Nanobody substitutions against an enterobacterial DUF2622 domain-containing protein

Target sequence: MPEFTVRVELSDPENADYVLLTQKMEKEGFKKEINGLKGKYILPLAEFNYHTETKGHKEVIELAFSIAEKITLNPAILVTEVKNRAWKGLERL

Starting nanobody: DVQLVESGGGLVQPGGSLRLSCAASGDVSSILVMGWYRQAPGKQRELVATIFVGGSTYYADSVKGRFTISRDNAKNTVYLQMNSLRPEDTAVYYCNARPAINPYGLERYWGQGTLVTVSS

A model of the two together, with the target as the first chain:
Amino acid sequence: MPEFTVRVELSDPENADYVLLTQKMEKEGFKKEINGLKGKYILPLAEFNYHTETKGHKEVIELAFSIAEKITLNPAILVTEVKNRAWKGLERL
Amino acid sequence: DVQLVESGGGLVQPGGSLRLSCAASGDVSSILVMGWYRQAPGKQRELVATIFVGGSTYYADSVKGRFTISRDNAKNTVYLQMNSLRPEDTAVYYCNARPAINPYGLERYWGQGTLVTVSS
Repeated sequence: MPEFTVRVELSDPENADYVLLTQKMEKEGFKKEINGLKGKYILPLAEFNYHTETKGHKEVIELAFSIAEKITLNPAILVTEVKNRAWKGLERL
Repeated sequence: DVQLVESGGGLVQPGGSLRLSCAASGDVSSILVMGWYRQAPGKQRELVATIFVGGSTYYADSVKGRFTISRDNAKNTVYLQMNSLRPEDTAVYYCNARPAINPYGLERYWGQGTLVTVSS
């Protein structure tokens, strides 16, 4: 199953409403956590995990952009299709 | 800062039910995740359940199917409905909140805990 890391930068750093972004993104199937060997970990602020059997990276970015642009003008979004990921310092659930 | 007040603990018979509440106040708009942890005497504190601001939930295997976490966003309150309680569920239950303000922060906000005792 394809898996994507999605990073969303909102344009207003003083009022970065990442809680609202997370709420709206979760309702569309984006997740704030990833699975590790010792359990689930919380992704950094502005990052999401997305699993899909039907979408490629271009469709994933359009979905994420449609959510983010309702929160701020000109959000910056990067979508990466995951082959492997590593992390240190993420908070475990 | 965020303040958390738990309530709903008490003494209950095996097979019984309790509902825990955790009311958050202060800078509540920053809260991304809330959850419940528990600590039995002589044991490590363990995750029970979490709920993300968008409604996603996660449960420890030991409580799946028996416990339900829910959130009332208007009241900034998280609930833990505990059904089919067992003596092994006896613990102090702690509410936890995690803000989205500080990507480098290790801080978590904790309540003072509420005691749940499951005994005949």

The site on this DUF2622 protein spans a helical stretch from N15 to K27, strand residues E33, K40 and I42, and loop residues including K32, L45 and E91 to L93. At the start, the nanobody's CDR2 meets the helix and neighboring strands, L32 in CDR1 rests against target T22 and K32, and framework L47 touches target L93. In CDR3, R98 and R108 form salt bridges with target E91.

Residues are numbered sequentially along each chain, not by an antibody scheme, and every substitution is in the nanobody. All structures and outcomes here are computed, with nothing measured in an assay. Each mutant is compared with the baseline, the best design up to that point.

P103M comes out far ahead in the prediction. The CDR3 proline has no stable contact with the target, whereas methionine lies against target Y18, and nanobody R98 also picks up target L93. A long, flexible, nonpolar side chain probably suits the aromatic ring. This mutant becomes the baseline.

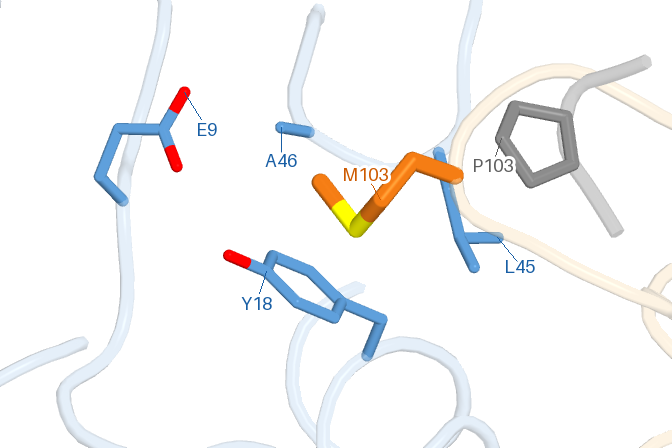
P103M near target Y18, L45 and A46, with the old side chain gray, the new one orange and target residues blue. These views use one predicted model apiece and draw its polar contacts as dashes; a bond that most other predictions lack is treated as absent in the text.

I31P falls far behind and is dropped. The CDR1 isoleucine only grazes target V19, yet the mutant has no reliable predicted pose. That contact explains little; proline may distort the loop by restricting its backbone.

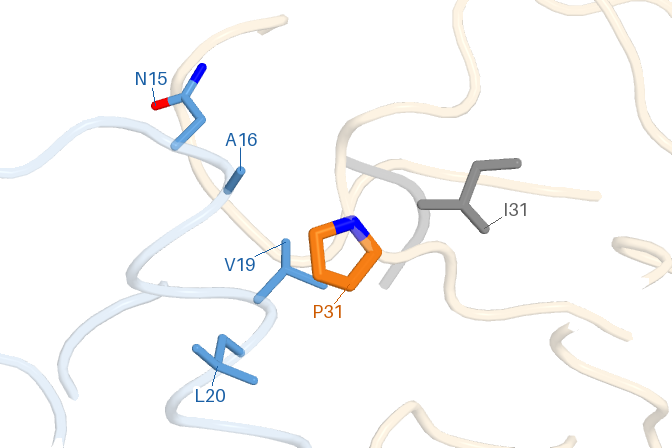
I31P laid onto the baseline pose, near target N15, A16, V19 and L20.

F52W/I101A/M103P/R108D ends up far behind, with no dependable placement on the target. In the baseline, F52 sits among target E26, K32, I42 and L93, while I101 skims target N15. The mutant enlarges that ring, removes the methionine that meets target Y18, and puts an acid where arginine paired with target E91. Several of these could hurt, and none can be singled out.

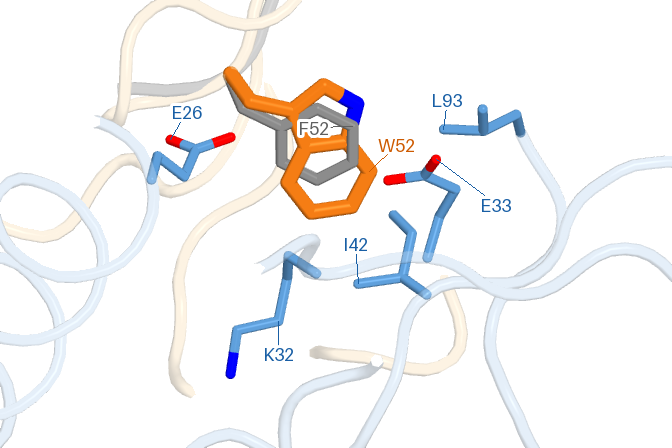
F52W laid onto the baseline pose, near target E26, K32, E33, I42 and L93.

With F52E, the prediction puts the mutant far behind, and the pose is uncertain. Glutamate replaces a ring that covers target I42 and L93 and brings negative charge close to target E26. The nearby target K32 apparently cannot compensate.

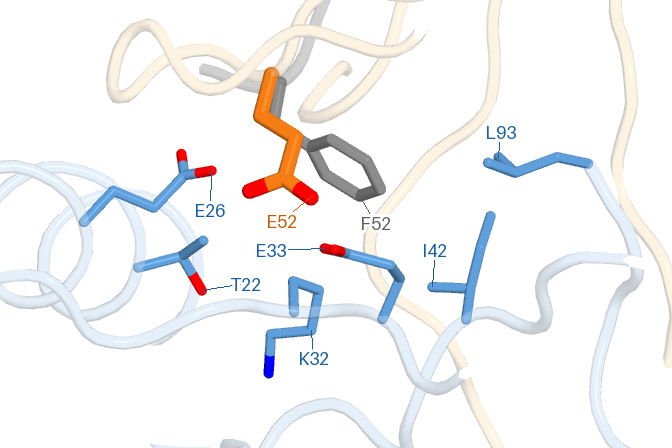
F52E laid onto the baseline pose, near target E26, K32, I42 and L93.

V53K lands far behind and yields no trustworthy complex. The CDR2 valine nestles against V19, T22 and Q23 on the target helix, where a long, charged lysine is probably hard to accommodate.

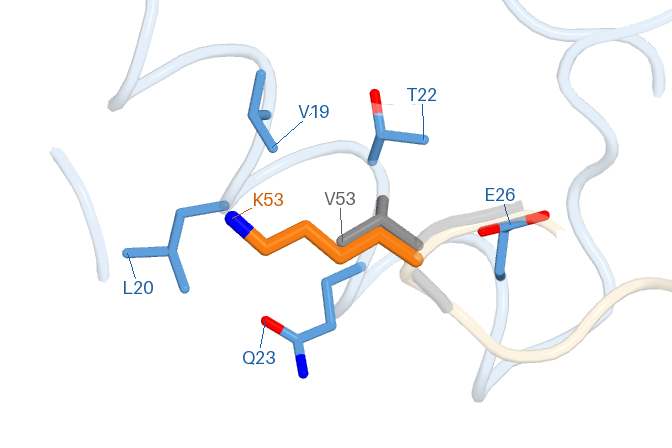
V53K laid onto the baseline pose, near target V19, T22, Q23 and E26.

S56T comes out ahead. Threonine keeps serine's side-chain hydrogen bond to target E26 and also bonds to it through the backbone, although nanobody F52 loses its packing there. The branched side chain may steady CDR2 in a shape that suits the carboxylate. T56 joins M103 in the baseline.

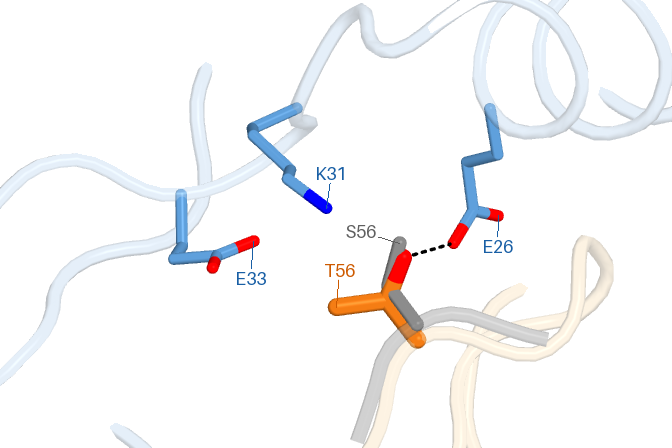
S56T beside target E26, K31 and E33.

Y58D finishes far behind in the prediction. The baseline tyrosine leans on target K40, but with aspartate the model cannot place the nanobody reliably. Although an acid might seem a good partner for lysine, target E33 is also close and may repel it.

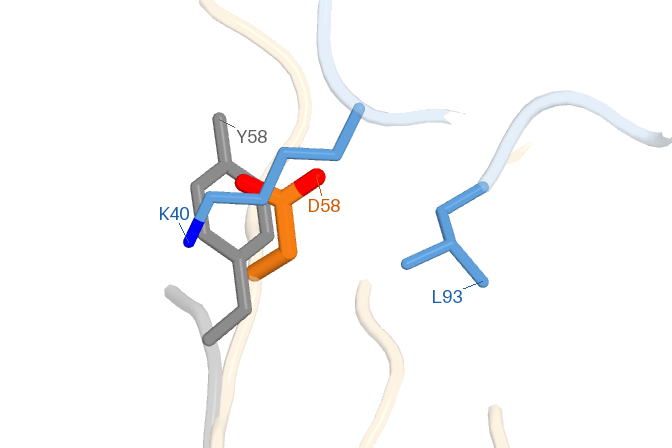
Y58D near target K40 and L93.

V53A comes out behind. Alanine only brushes target V19, Q23 and E26, giving up valine's snug fit on the helix. Elsewhere, R98 gains target I42, and I101 loses a backbone hydrogen bond to target N15. Taken with V53K, this suggests that the spot needs a compact nonpolar group large enough to reach the helix, so valine stays.

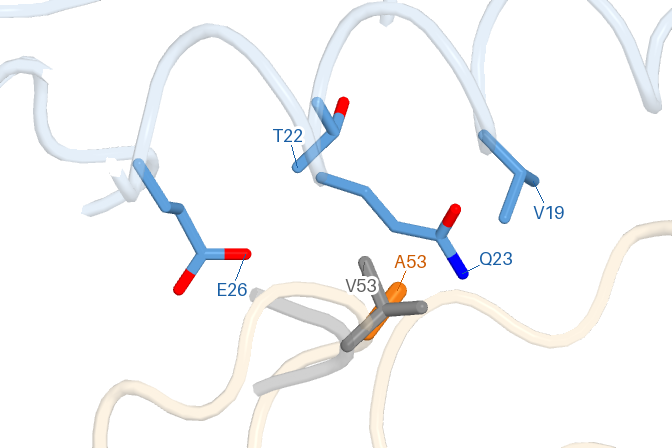
V53A facing target V19, T22, Q23 and E26.

L106Q puts the design far behind. The CDR3 leucine contacts target I42 and E91, and glutamine retains only E91. The nanobody also loses L32 on target L45, M103 on target Y18 and the I101 backbone bond to target N15, while F52 gains target E26 and Y58 gains target L93. A polar amide is probably a poor cover for I42, and the scattered losses suggest that the loop shifts.

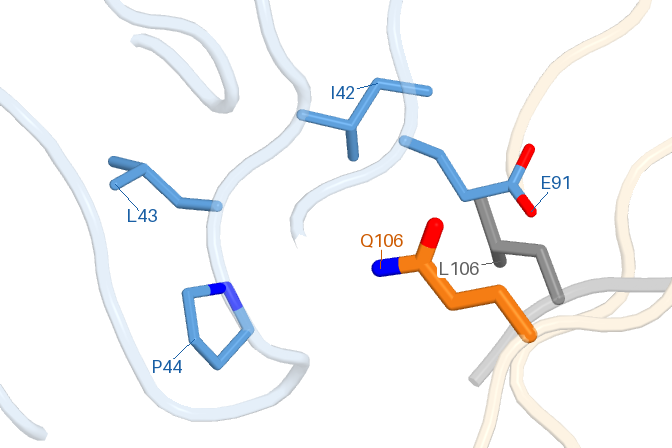
L106Q near target I42, P44 and E91.

S30F trails far behind the baseline. The CDR1 serine lightly touches target N15, A16 and V19, and phenylalanine presses against N15 and A16. Nanobody Y58 gains target L93, but A100 loses its backbone hydrogen bond to target N15. The ring may crowd the place where CDR3 meets the helix, so added contact need not help.

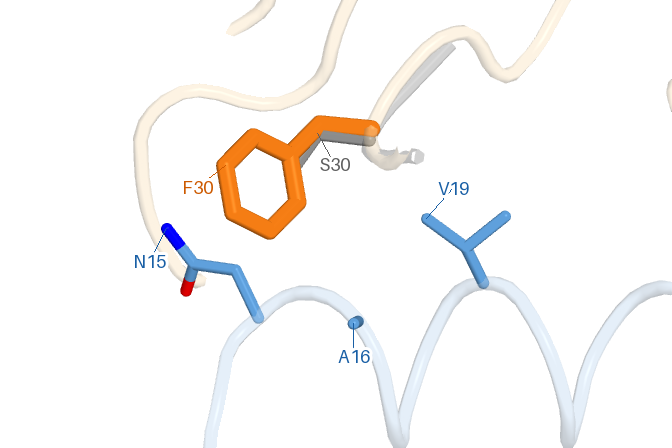
S30F beside target N15, A16 and V19.

Y58N moves ahead in the prediction. Where tyrosine only rests on target K40, asparagine hydrogen bonds to both E33 and K40 and packs against K40 and L93. Its neutral amide can donate to the acid and accept from the lysine, which plausibly explains the contrast with the similarly sized but charged aspartate. N58 is carried forward.

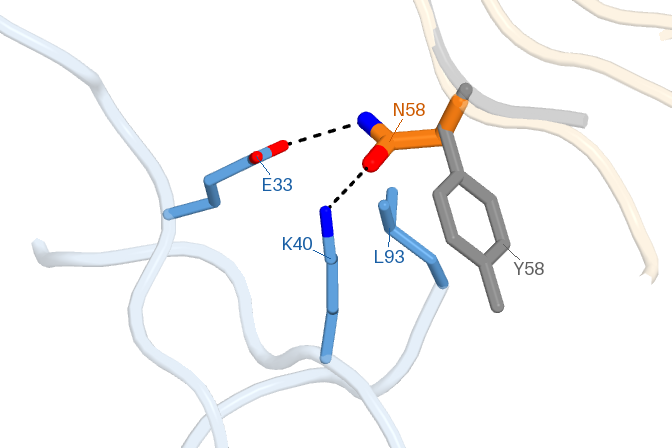
Y58N among target E33, K40 and L93.

S29Y/S30A/R98F/N102R comes out behind and is set aside. F98 lies against target I42 and E91 but cannot make arginine's salt bridge to E91 or its hydrogen bond to the target R92 backbone; nanobody R108 picks up that backbone bond. A30 packs against target V19, Y29 grazes target D17, and R102 finds no lasting partner. F52 regains target E26, while M103 loses target Y18 and A46 and A100 loses target L45. The missing salt bridge is a plausible cost, but no substitution is isolated here.

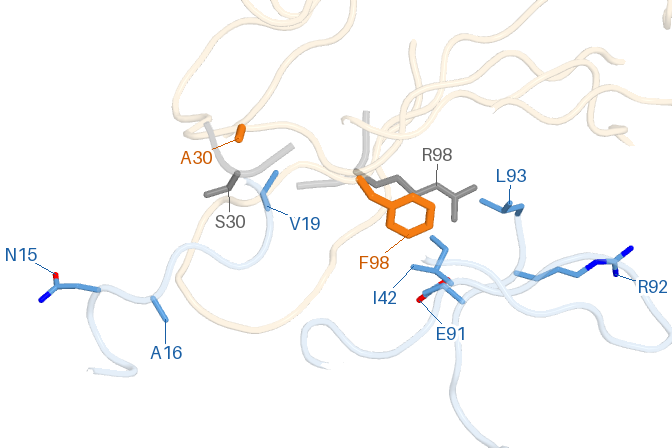
R98F and S30A, with target N15, A16, V19, I42, E91, R92 and L93.

The prediction leaves S30L far behind, without a credible pose. Leucine, like phenylalanine, adds bulk where serine just reaches target N15, A16 and V19. Both results suggest that there is little room at this end of the helix.

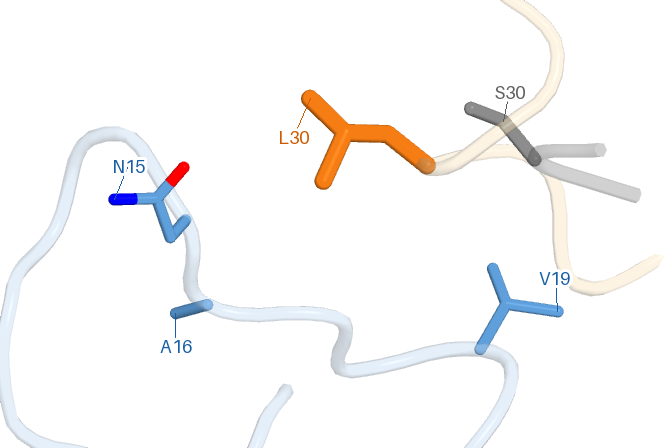
S30L beside target N15, A16 and V19.

L32F drops far behind, and its position on the target is unresolved. The baseline leucine fits against target T22 and L45, in a space that may be too tight for a rigid aromatic ring.

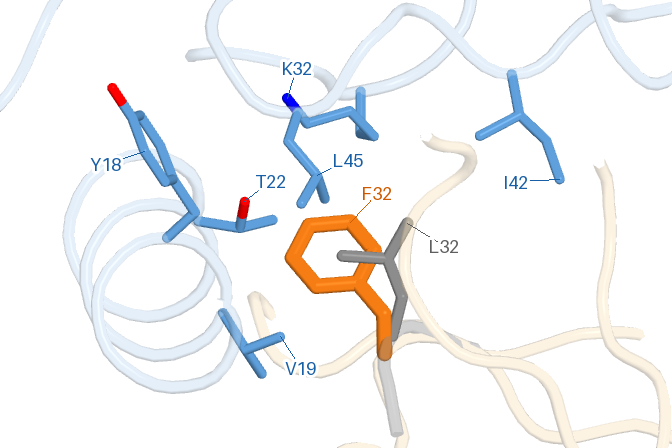
L32F laid onto the baseline pose, near target Y18, T22, K32 and L45.

V33L/P99A/A100V/I101A comes out ahead and becomes the baseline. L33 packs against target I42, which valine hardly reached. V100 adds packing on target N15 while keeping its contact with L45. Positions 100 and 101 retain their backbone hydrogen bonds to target N15, and position 99 still has no stable contact. F52 trades target I42 for E26, M103 loses target A46, and L106 loses target E91. Modestly larger nonpolar side chains at 33 and 100 may fill the interface better, but the gain belongs to the group as a whole.

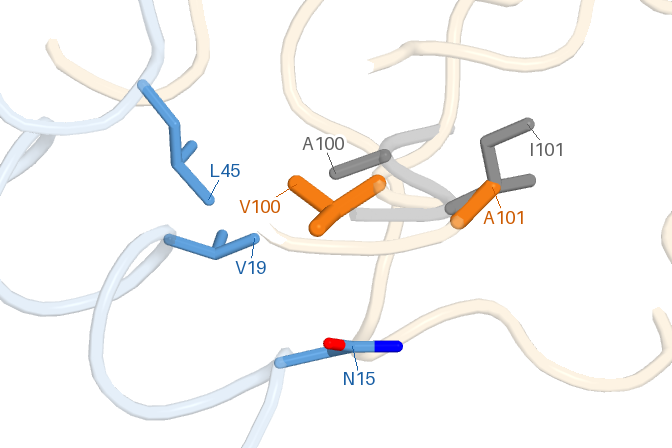
A100V and I101A near target N15, V19 and L45.

L33E falls behind in the prediction. Glutamate gives up leucine's contact with target I42 and only skims target L93. R98 also loses packing on target E91, A101 its backbone bond to target N15, and M103 its contact with target Y18. A charge probably sits poorly on this nonpolar patch, and leucine is kept.

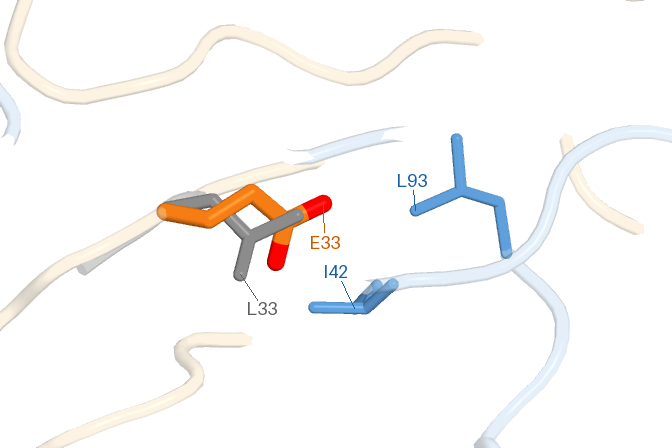
L33E near target I42 and L93.

The best design overall is V33L/S56T/Y58N/P99A/A100V/I101A/P103M. It comes out far ahead of the starting nanobody, and its interface is predicted with confidence.

Final sequence: DVQLVESGGGLVQPGGSLRLSCAASGDVSSILLMGWYRQAPGKQRELVATIFVGGTTNYADSVKGRFTISRDNAKNTVYLQMNSLRPEDTAVYYCNARAVANMYGLERYWGQGTLVTVSS

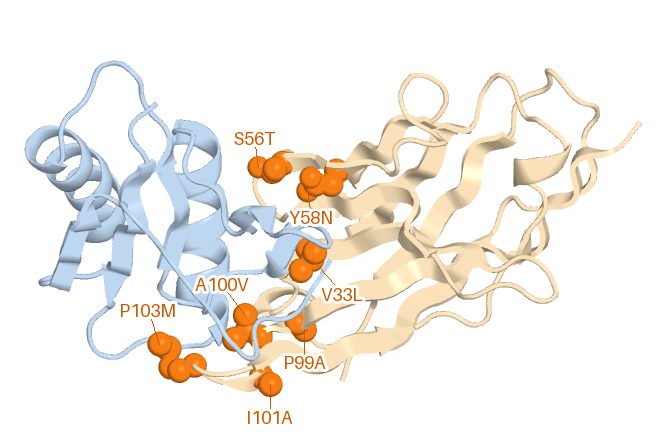
The final complex, with the target pale blue, the nanobody pale orange and side chains that differ from the start as orange spheres.

Against this target, the predictions favor nonpolar side chains of well-matched size. Along the target helix, these are M103 on Y18, L32 on T22 and V53 on V19, T22 and Q23. Nanobody L33 and L106 cover target I42, V100 meets target L45, and F52 lies against target E26, K32 and L93.

The favored polar contacts are a hydroxyl at nanobody position 56 for target E26, a neutral amide at 58 between target E33 and K40, and arginines at 98 and 108 for target E91, though neither arginine was changed alone. The backbone at 100 and 101 holds target N15. In the nanobody, the predictions argue against bulk at 30, proline at 31, phenylalanine at 32, acids at 33, 52 or 58, lysine or alanine at 53, and glutamine at 106.